Q: An arginine juts from a helix lined with glutamates and leucines on the target, a GSKIP domain-containing protein from Deinococcus. The binder is an antibody Fv.

Target sequence: MNVTRHFSDTRTPEGRVRFLLSSDRVQLRAEGKGWQHQSNHQSLEEAANFLAVVPNIPQRLYEQTLGDLEQQLAFAGAA

Starting design: VH: QVQLVQSGAEVKKPGASVKVSCKAFGYTFTSYSIHWVRQAPGQGLEWVGWIYPFFGATNYAQKFQGRVTMTRDTSISTAYMELSRLRSDDTAVYYCARFDTENDAFDIWGQGTMVTVSS VL: DIQMTQSPSSVSASVGDRVTIACRASESVYDSLNWYQQRPGKAPQLLIYAASNLQSGVPSRFSGSGSGTDFTLTINSLQPEDFATYYCQQDYIPPFTFGGGTKLEIK

The predicted pose of the binder on its target:
């Protein structure tokens, strides 16, 4: 079962952002108090760029998410 | 010794474009967003937008959407802000600032770049 | 957009005085509220982050309080170097709006 896997899962007091990988797409799931968002993208870069303009995403959550993505990409490249 | 160093003052005519640079020293450039804030003479601070250098992701204030482009060159740790179709009311000092998630604030500011738009 | 309203717009005070500056957000920013000091001709400098945390190197006579929509910067026992303009700024969600500023002048 390799349809969907967590690539990155960021949690802060402000909310949660997940990037989920499947065979040919990236699912973005973001949520916090009083808001949520779900979308599909062709790449992590597209998803990260779209996350930048998701309404109501707290900046602290967004910044931590991008930092976590950067770390996860570095790990995956080394593996 | 963390710092941001900006390019020098610019004088432009209405309708032109300006591109301001902001070079980062002493930290991992790609891991912190760079925000641009401007201040017209004698006025307050106005947020223009930000770029996250690792991905190149951007967010612009609605007022500047369609006229501002923020880019970066990670090989030289430099962020850029380009503002097109300049008007006289774009005359301002333009600052770049690093957003630090540990402090949750703009902890490091560039020295500012004066952009003057006059006929 | 979250609007930030600062008051007063200016204050005249003497060295040694206590000054309080208010900042109000049009909707909750929780504790995502920063205070900056700007001296004439200089870039802004961070004083207080996350509503109440003192930035490294900032004198303890500065303090911040509040949460949600109402915030206060307090300067105890003003010094000559404190005469500057002060801005609040929310960093909860973009656009990261600033208050209109409070100019602190010597009486």
């Amino acid at each position: 079962m390799n349809v969907t896997r967590h690539f990155s899962d960021t949690r802060t007091p402000e909310g949660r952002v997940r990037f989920l990988l499947s065979s040919d797409r990236v699912q973005l799931r973001a949520e916090g108090k009083g808001w949520q968002h779900q979308s599909n993208h062709q790449s992590l870069e597209e998803a990260a760029n779209f996350l930048a303009v998701v309404p109501n995403i707290p900046q602290r959550l967004y910044e931590q998410t991008l930092g976590d993505l950067e770390q996860q990409l570095a790990f995956a490249g080394a593996a | 010794q963390v710092q941001l160093v900006q390019s020098g003052a610019e004088v432009k005519k209405p309708g032109a474009s300006v591109k301001v640079s902001c070079k980062a020293f002493g930290y991992t450039f790609t891991s912190y967003s760079i925000h641009w804030v401007r201040q017209a003479p004698g006025q307050g601070l106005e947020w223009v937008g930000w770029i996250y250098p690792f991905f190149g992701a951007t967010n612009y204030a609605q007022k500047f959407q369609g006229r501002v482009t923020m880019t970066r060159d990670t090989s030289i740790s430099t962020a850029y802000m380009e503002l097109s179709r300049l008007r006289s009311d774009d005359t301002a000092v333009y600052y770049c600032a690093r957003f630090d998630t540990e402090n949750d604030a703009f902890d490091i500011w560039g020295q500012g770049t004066m952009v003057t738009v006059s006929s | 957009d979250i609007q930030m309203t600062q008051s007063p717009s200016s204050v005249s005070a003497s060295v040694g005085d206590r000054v309080t500056i208010a900042c109000r957000a049009s909707e909750s920013v929780y504790d995502s509220l920063n205070w900056y000091q700007q001296r004439p001709g200089k870039a802004p400098q961070l004083l207080i982050y996350a509503a109440s945390n003192l930035q490294s190197g900032v004198p303890s006579r500065f303090s911040g309080s509040g949460s949600g929509t109402d915030f206060t910067l307090t300067i105890n026992s003003l010094q000559p170097e404190d005469f500057a303009t002060y801005y609040c700024q929310q960093d909860y969600i973009p656009p990261f709006t600033f208050g209109g500023g409070t100019k602190l002048e010597i009486k």

How do they meet?

A: The structures and every change in binding come from computation, not measurement. H: and L: mark the binder's heavy and light chains, each numbered sequentially; target residues have no prefix.

That arginine, Arg60, forms a salt bridge with H:Asp104. H:Ser33 hydrogen-bonds to Glu63, and H:Thr30 and H:Ser31 to Glu70. The CDR-H2 aromatics H:Trp50, H:Tyr52, H:Phe54 and H:Phe55 cover a largely nonpolar patch that includes Ala48, Ala52, Tyr62, Leu66, Leu69 and Leu73. CDR-L3 meets Asn56, Pro58 and Gln59.

Q: Tell me whether the first step, H:Ala57→Gly/H:Phe99→Tyr, leaves binding better or worse.

A: Far better, by prediction, and this becomes the current lead. H:Gly57 keeps the backbone hydrogen bond to Asn49 but gives up alanine's packing there. H:Tyr99 lies against Gln59 and Glu63, as phenylalanine did. Nearby, H:Tyr52 gains Tyr62 and Glu63, and H:Phe55 gains a backbone hydrogen bond to Asn49 while leaving Leu66. H:Thr30 loses its bond to Glu70. Removing a methyl may let CDR-H2 settle more snugly, though neither swap can be credited alone.

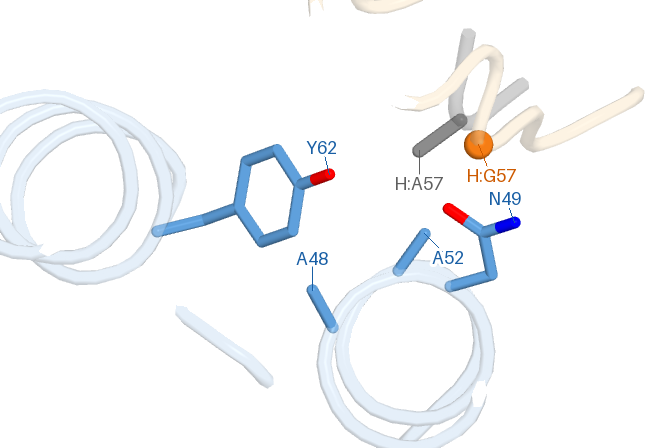
H:Ala57→Gly near Ala48, Asn49, Ala52 and Tyr62, with the old side chain gray, the new one orange and target residues blue. Each close-up shows one of several predicted models, with close polar atoms joined by dashes; a bond that most other predictions lack is treated as absent in the text.

Q: Does H:Tyr52→Asn make this a weaker binder?

A: Yes, it is predicted to be much weaker. The tyrosine rests against Tyr62, Glu63 and Leu66 and hydrogen-bonds to Glu70. With asparagine, the antibody cannot be placed reliably. A short amide probably cannot span that stretch of helix.

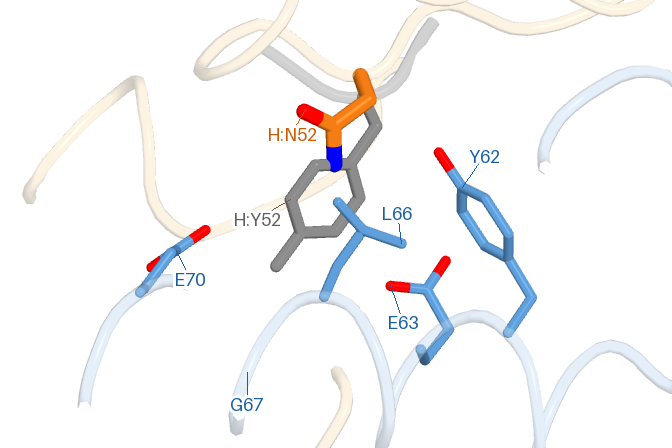
H:Tyr52→Asn beside Tyr62, Glu63, Leu66 and Glu70.

Q: If H:Phe55→Leu were built, would it beat the current lead?

A: Probably not; it is expected to fall far short. The phenylalanine contacts Glu45, Ala48, Leu69 and Leu73, and the variant has no dependable binding geometry. Leucine is also hydrophobic, so the ring's reach and flat shape seem to matter.

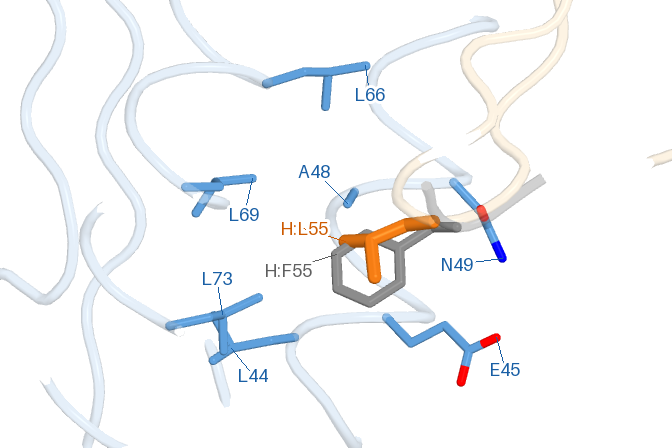
H:Phe55→Leu among Glu45, Ala48, Asn49, Leu69 and Leu73.

Q: Is binding gained or reduced with H:Ser31→Leu/L:Tyr30→Phe?

A: Sharply reduced in the prediction, with no trustworthy complex. In the current lead, H:Ser31 hydrogen-bonds to Glu70 and L:Tyr30 grazes Lys33. Both swaps remove a hydroxyl. Losing the bond to Glu70 is a plausible cost, but their effects are not separated.

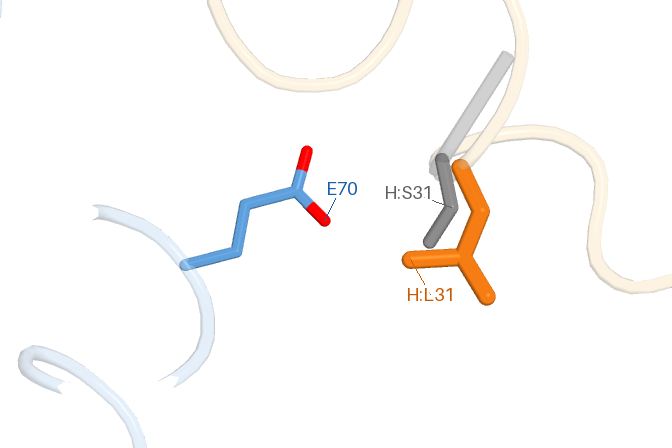
H:Ser31→Leu next to Glu70.

Q: What happens to binding if we go with H:Tyr32→Ser?

A: Computed binding improves, and the swap joins the current lead. The tyrosine has no consistent contact with the target, and serine only brushes Glu63, so the contacts do not explain the gain. A smaller residue might give the neighbouring loops room to settle.

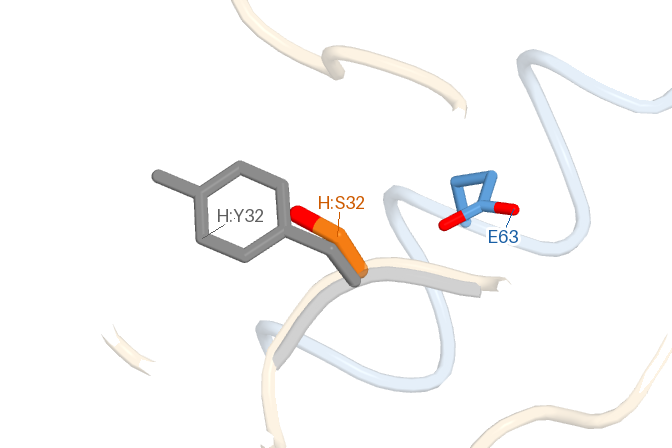
H:Tyr32→Ser near Glu63.

Q: Does H:Ser32→Asp/L:Phe96→Leu leave binding better or worse than the current lead?

A: Far worse, as modelled. H:Ser32 sits at the edge of Glu63 and L:Phe96 leans on Gln59, whereas the variant's placement is uncertain. Aspartate could be repelled by Glu63, although the light-chain swap may contribute too.

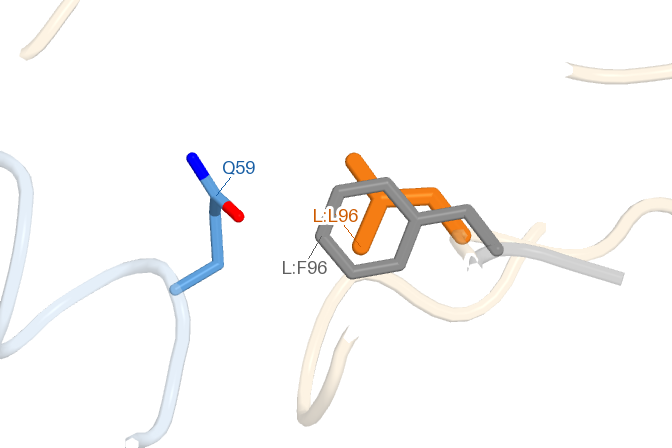
L:Phe96→Leu beside Gln59.

Q: Might H:Gly57→His/H:Asn59→Trp make the binder weaker?

A: Yes, predicted binding is much weaker. Histidine reaches Ala48, Asn49, Ala52 and Leu66 and hydrogen-bonds to Asn49 and Tyr62, where glycine offers only its backbone bond to Asn49. Tryptophan, however, merely skims Ala52, losing asparagine's hydrogen bond to that residue's backbone.

Although H:Thr30 and H:Phe55 gain contacts, H:Trp50 leaves Ala52, H:Tyr52 leaves Tyr62 and H:Phe54 leaves Leu73. The added bulk seems to make new contacts at the expense of the loop's existing fit.

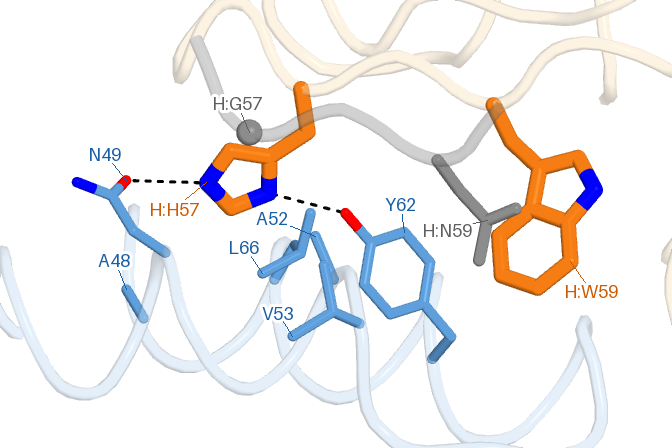
H:Gly57→His/H:Asn59→Trp with Ala48, Asn49, Ala52, Tyr62 and Leu66.

Q: Would an H:Tyr99→Ile/L:Asp31→Ser variant outdo the current lead?

A: Probably not; it is predicted to trail badly. Isoleucine hardly reaches Gln59 and Glu63, which the tyrosine ring covers, and serine gives up the salt bridge from L:Asp31 to Arg60. H:Thr101 also loses Glu63, while H:Tyr52 and H:Phe55 gain some packing. Either the missing ring or the missing charge could be responsible.

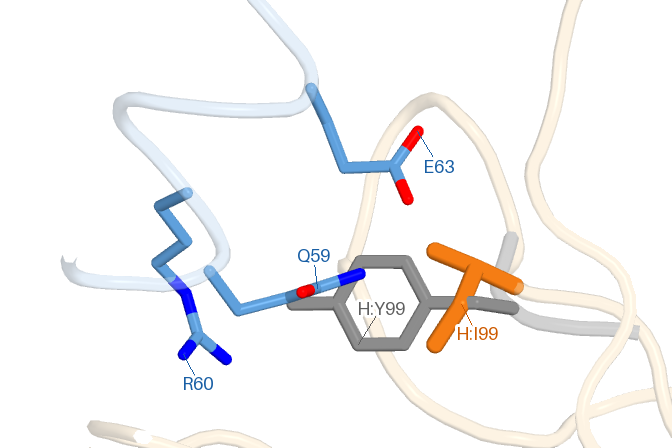
H:Tyr99→Ile facing Gln59, Arg60 and Glu63.

Q: Is binding gained or reduced with L:Ser32→Ala?

A: Neither; it is computed to be about equal, and the current lead stays. Serine hydrogen-bonds to Arg60, while alanine makes only glancing contact. That bond appears to add little, perhaps because Arg60 already pairs with H:Asp104 and L:Asp31.

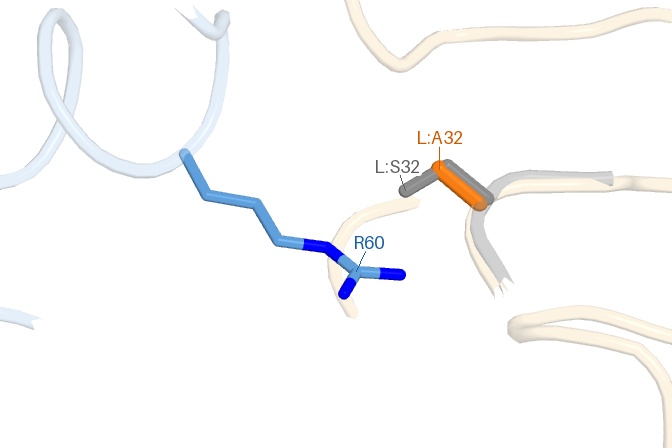
L:Ser32→Ala next to Arg60.

Q: What happens with H:Phe55→Arg/L:Pro94→Leu?

A: Predicted binding gets far weaker, and no convincing arrangement emerges. In the current lead, H:Phe55 nestles against Glu45, Ala48 and Leu73, and L:Pro94 lightly touches Ile57 and Gln59. Arginine could in principle pair with Glu45, but its charge probably suits the rest of that patch poorly. Replacing proline may also loosen CDR-L3.

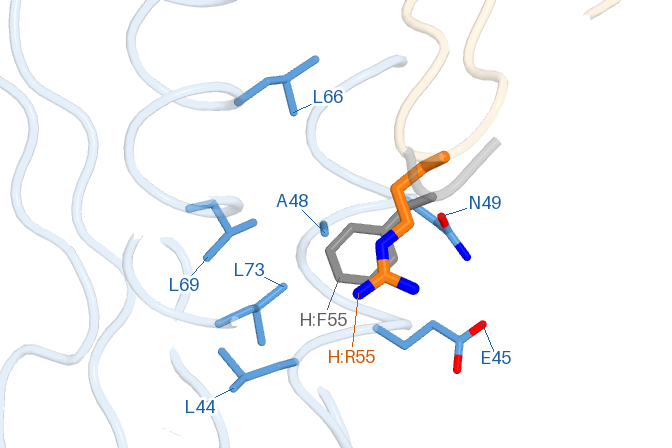
H:Phe55→Arg among Glu45, Ala48, Leu69 and Leu73.

Q: Tell me whether H:Ser33→Asp/L:Ser32→Ala binds better or worse.

A: Much worse, according to the prediction, and the antibody sits differently on the target. H:Ser33 hydrogen-bonds to Glu63; the aspartate instead contacts and hydrogen-bonds to His6, close to the like charge of Asp9. L:Ala32 has no lasting contact to replace serine's bond to Arg60. Since that light-chain swap is about neutral alone, suspicion falls on the aspartate, which Glu63 would likely repel in the original orientation.

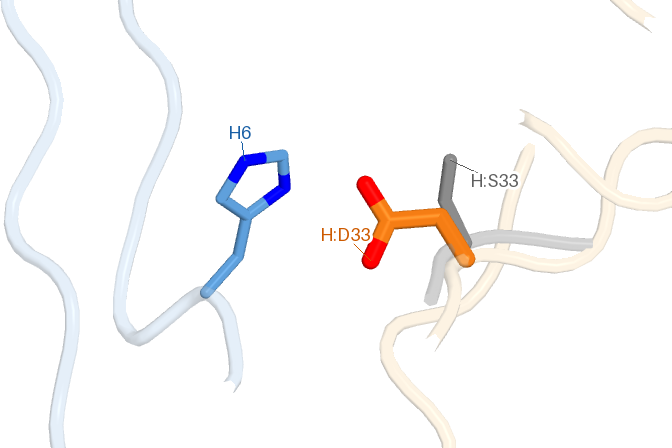
H:Ser33→Asp near His6, with the old binder laid onto the new pose.

Q: I wonder whether H:Phe54→Leu weakens the binder.

A: It is predicted to be no weaker, just equivalent, so the current lead keeps phenylalanine. The ring lies against Glu70 and Leu73. Leucine retains only Glu70, while H:Thr30 picks up a hydrogen bond to that glutamate. This position seems more forgiving than its neighbour H:Phe55.

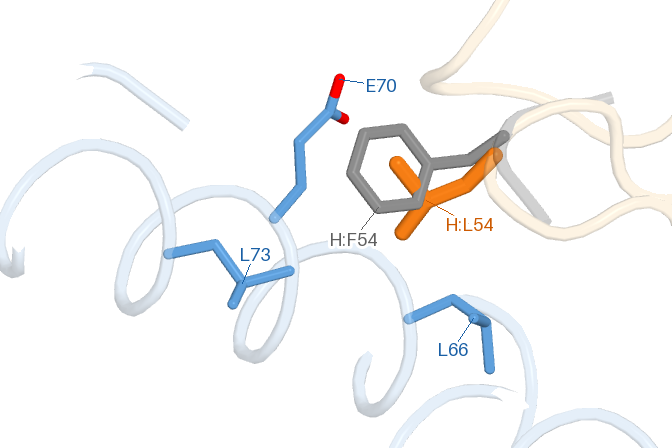
H:Phe54→Leu beside Leu66, Glu70 and Leu73.

Q: Assuming H:Ser33→Phe/H:Asp104→Ser were built, would it beat the current lead?

A: Probably not; its expected binding is far lower. Phenylalanine trades the hydrogen bond to Glu63 for packing against Tyr62, Glu63 and Leu66. H:Tyr52 loses Tyr62 and Glu63 and meets Glu70, and H:Phe55 gains Leu66 and Leu69. Meanwhile H:Ser104 cannot keep aspartate's salt bridge to Arg60, and L:Ser32 loses its bond there too. Crowding of H:Tyr52 and the lost charge pair are both plausible causes.

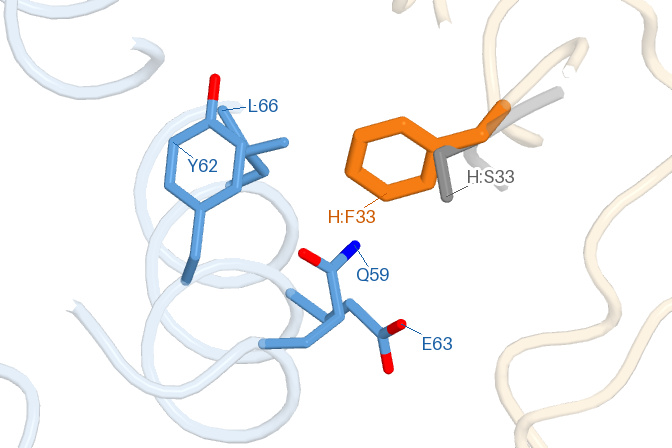
H:Ser33→Phe with Gln59, Tyr62, Glu63 and Leu66.

Q: Is binding gained or reduced with H:Phe55→Gln/H:Gly57→Asp?

A: Greatly reduced, as computed, with no reliable docking. Both original residues hydrogen-bond to Asn49 through their backbones, and the ring covers Glu45, Ala48 and Leu73. This step makes the ring position polar and adds a charged side chain where there was none. Either could unseat the loop.

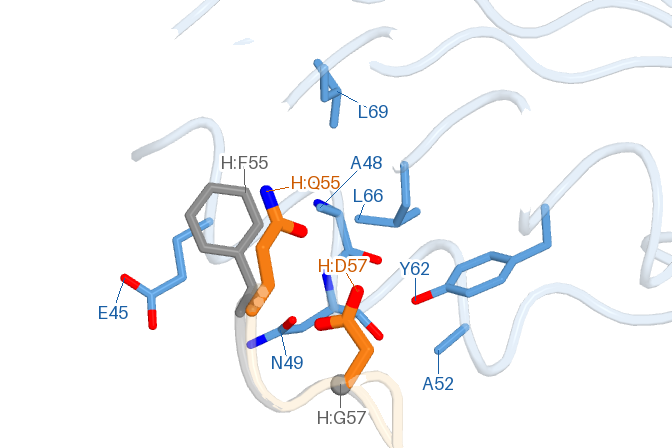
H:Phe55→Gln/H:Gly57→Asp near Glu45, Ala48, Asn49 and Tyr62, with the variant laid onto the earlier design's pose.

Q: What does H:Tyr52→Arg/H:Tyr99→Phe do to binding?

A: Modelled binding gets weaker. Arginine forms salt bridges with Glu63 and Glu70 and still lies along Leu66, but lacks tyrosine's contact with Tyr62. H:Phe99 keeps Gln59 and Glu63. Elsewhere, H:Ser31 loses Glu70, L:Ser32 loses Arg60 and L:Ile93 loses Pro58. The new charge pairs apparently fail to repay the combined losses, perhaps because charged groups must shed water to pair.

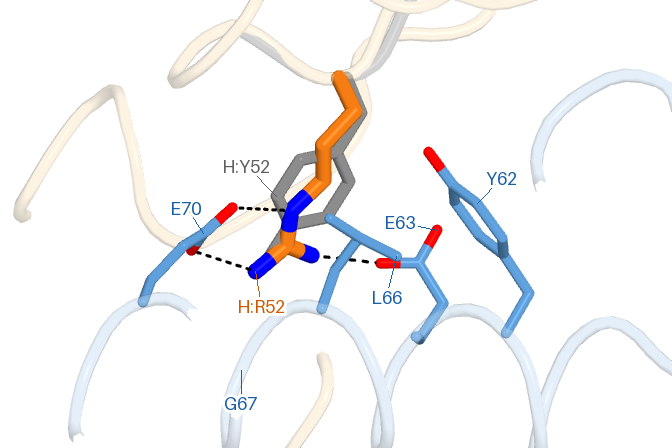
H:Tyr52→Arg facing Tyr62, Glu63, Leu66 and Glu70.

Q: Does L:Ile93→Gln/L:Phe96→Ser leave binding better or worse?

A: Better, by prediction, and both swaps enter the current lead. Isoleucine presses against Asn56 and Pro58, whereas glutamine only skirts the stretch from Asn56 to Gln59. Serine gives up phenylalanine's contact with Gln59. In exchange, H:Trp50 now meets Gln59 and L:Pro94 settles against Ile57. Less hydrophobic bulk in CDR-L3 may let these neighbours move in, but the gain belongs to the pair.

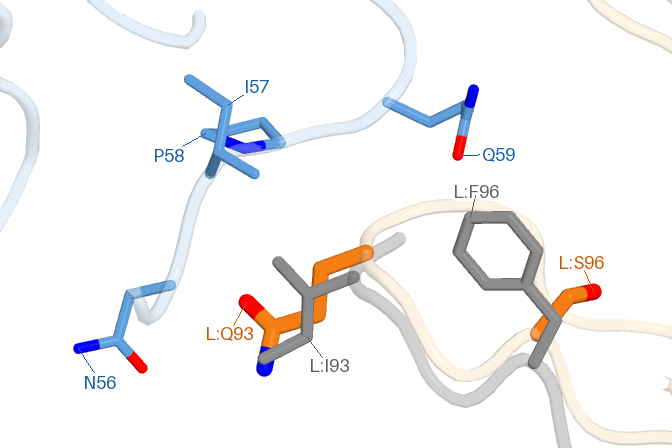
L:Ile93→Gln/L:Phe96→Ser along Asn56, Ile57, Pro58 and Gln59.

Q: On this background, does H:Phe54→Leu make a weaker binder?

A: Predicted binding is again about the same, and the swap is not kept. Leucine holds on to Glu70 and loses Leu73, this time with no new bond from H:Thr30. That suggests the ring's contact with Leu73 contributes little.

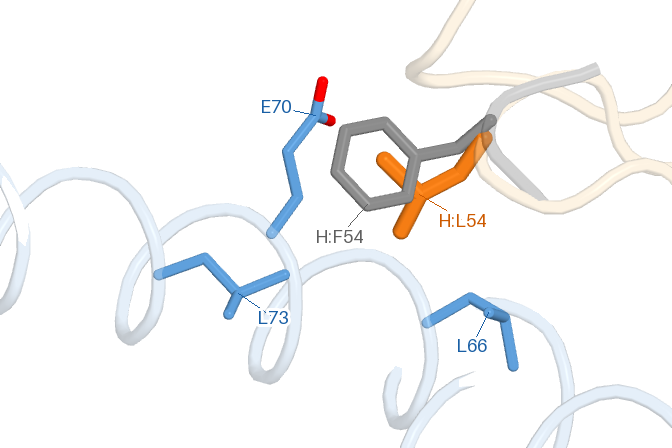
H:Phe54→Leu with Leu66, Glu70 and Leu73.

Q: If H:Tyr99→His/L:Pro94→His were built, would it beat the current lead?

A: Probably not; it is computed to fall far behind, with no credible bound position. H:Tyr99 covers Gln59 and Glu63, and L:Pro94 rests on Ile57. Histidine offers a smaller, more polar ring than tyrosine and lacks proline's backbone restraint, so either site could suffer.

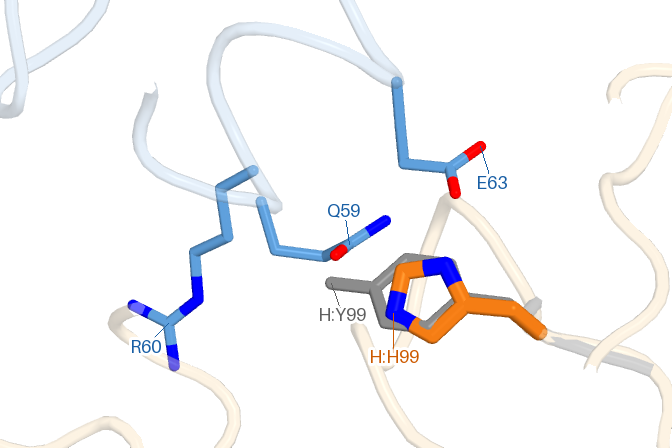
H:Tyr99→His near Gln59, Arg60 and Glu63, with the variant laid onto the earlier design's pose.

Q: Which design stands highest overall?

A: The one carrying H:Tyr32→Ser/H:Ala57→Gly/H:Phe99→Tyr/L:Ile93→Gln/L:Phe96→Ser. It is predicted to bind far better than the start, and its interface is modelled with confidence.

Final design: VH: QVQLVQSGAEVKKPGASVKVSCKAFGYTFTSSSIHWVRQAPGQGLEWVGWIYPFFGGTNYAQKFQGRVTMTRDTSISTAYMELSRLRSDDTAVYYCARYDTENDAFDIWGQGTMVTVSS VL: DIQMTQSPSSVSASVGDRVTIACRASESVYDSLNWYQQRPGKAPQLLIYAASNLQSGVPSRFSGSGSGTDFTLTINSLQPEDFATYYCQQDYQPPSTFGGGTKLEIK

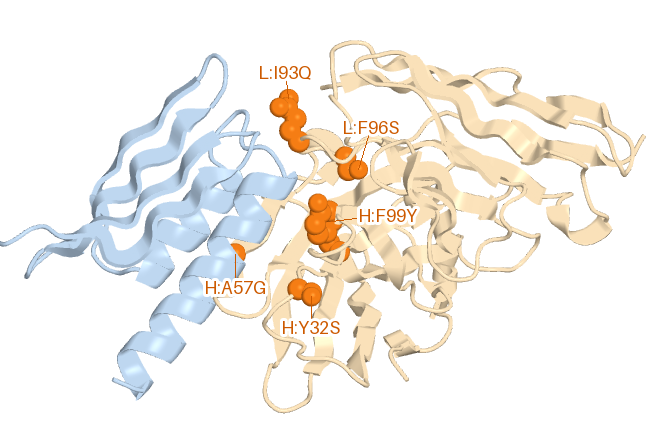
The whole final complex, with the target pale blue, the binder pale orange and side chains that differ from the start as orange spheres.

Q: What does this target want from a binder?

A: The predictions favor an aromatic CDR-H2 over the helical patch from Ala48 and Ala52 across to Tyr62, Leu66 and Leu73. H:Tyr52 and H:Phe55 have the clearest support from single swaps, with H:Trp50 packing alongside, while H:Phe54 can be leucine. Hydrogen bonds from the H:Phe55 and H:Gly57 backbones to Asn49, and from H:Asn59 to the Ala52 backbone, complete that fit.

Around it, they favor small hydroxyl side chains facing the glutamates, H:Ser31 at Glu70 and H:Ser33 at Glu63, and a ring such as H:Tyr99 across Gln59 and Glu63. Negative charge belongs by Arg60, at H:Asp104 and L:Asp31, while the hydroxyl of L:Ser32 looks optional. L:Tyr92 holds Pro58 and the Gln59 backbone, and L:Pro94 meets Ile57. Small H:Ser32 and the L:Gln93/L:Ser96 pair are favored despite little direct contact.

The predictions argue against shrinking H:Tyr52 to asparagine or removing the ring of H:Phe55. Less firmly, because the evidence comes from paired swaps, they also discourage acids at H:Ser32 or H:Ser33, bulk at H:Ser33, H:Gly57 or H:Asn59, and stripping Arg60 of an aspartate partner.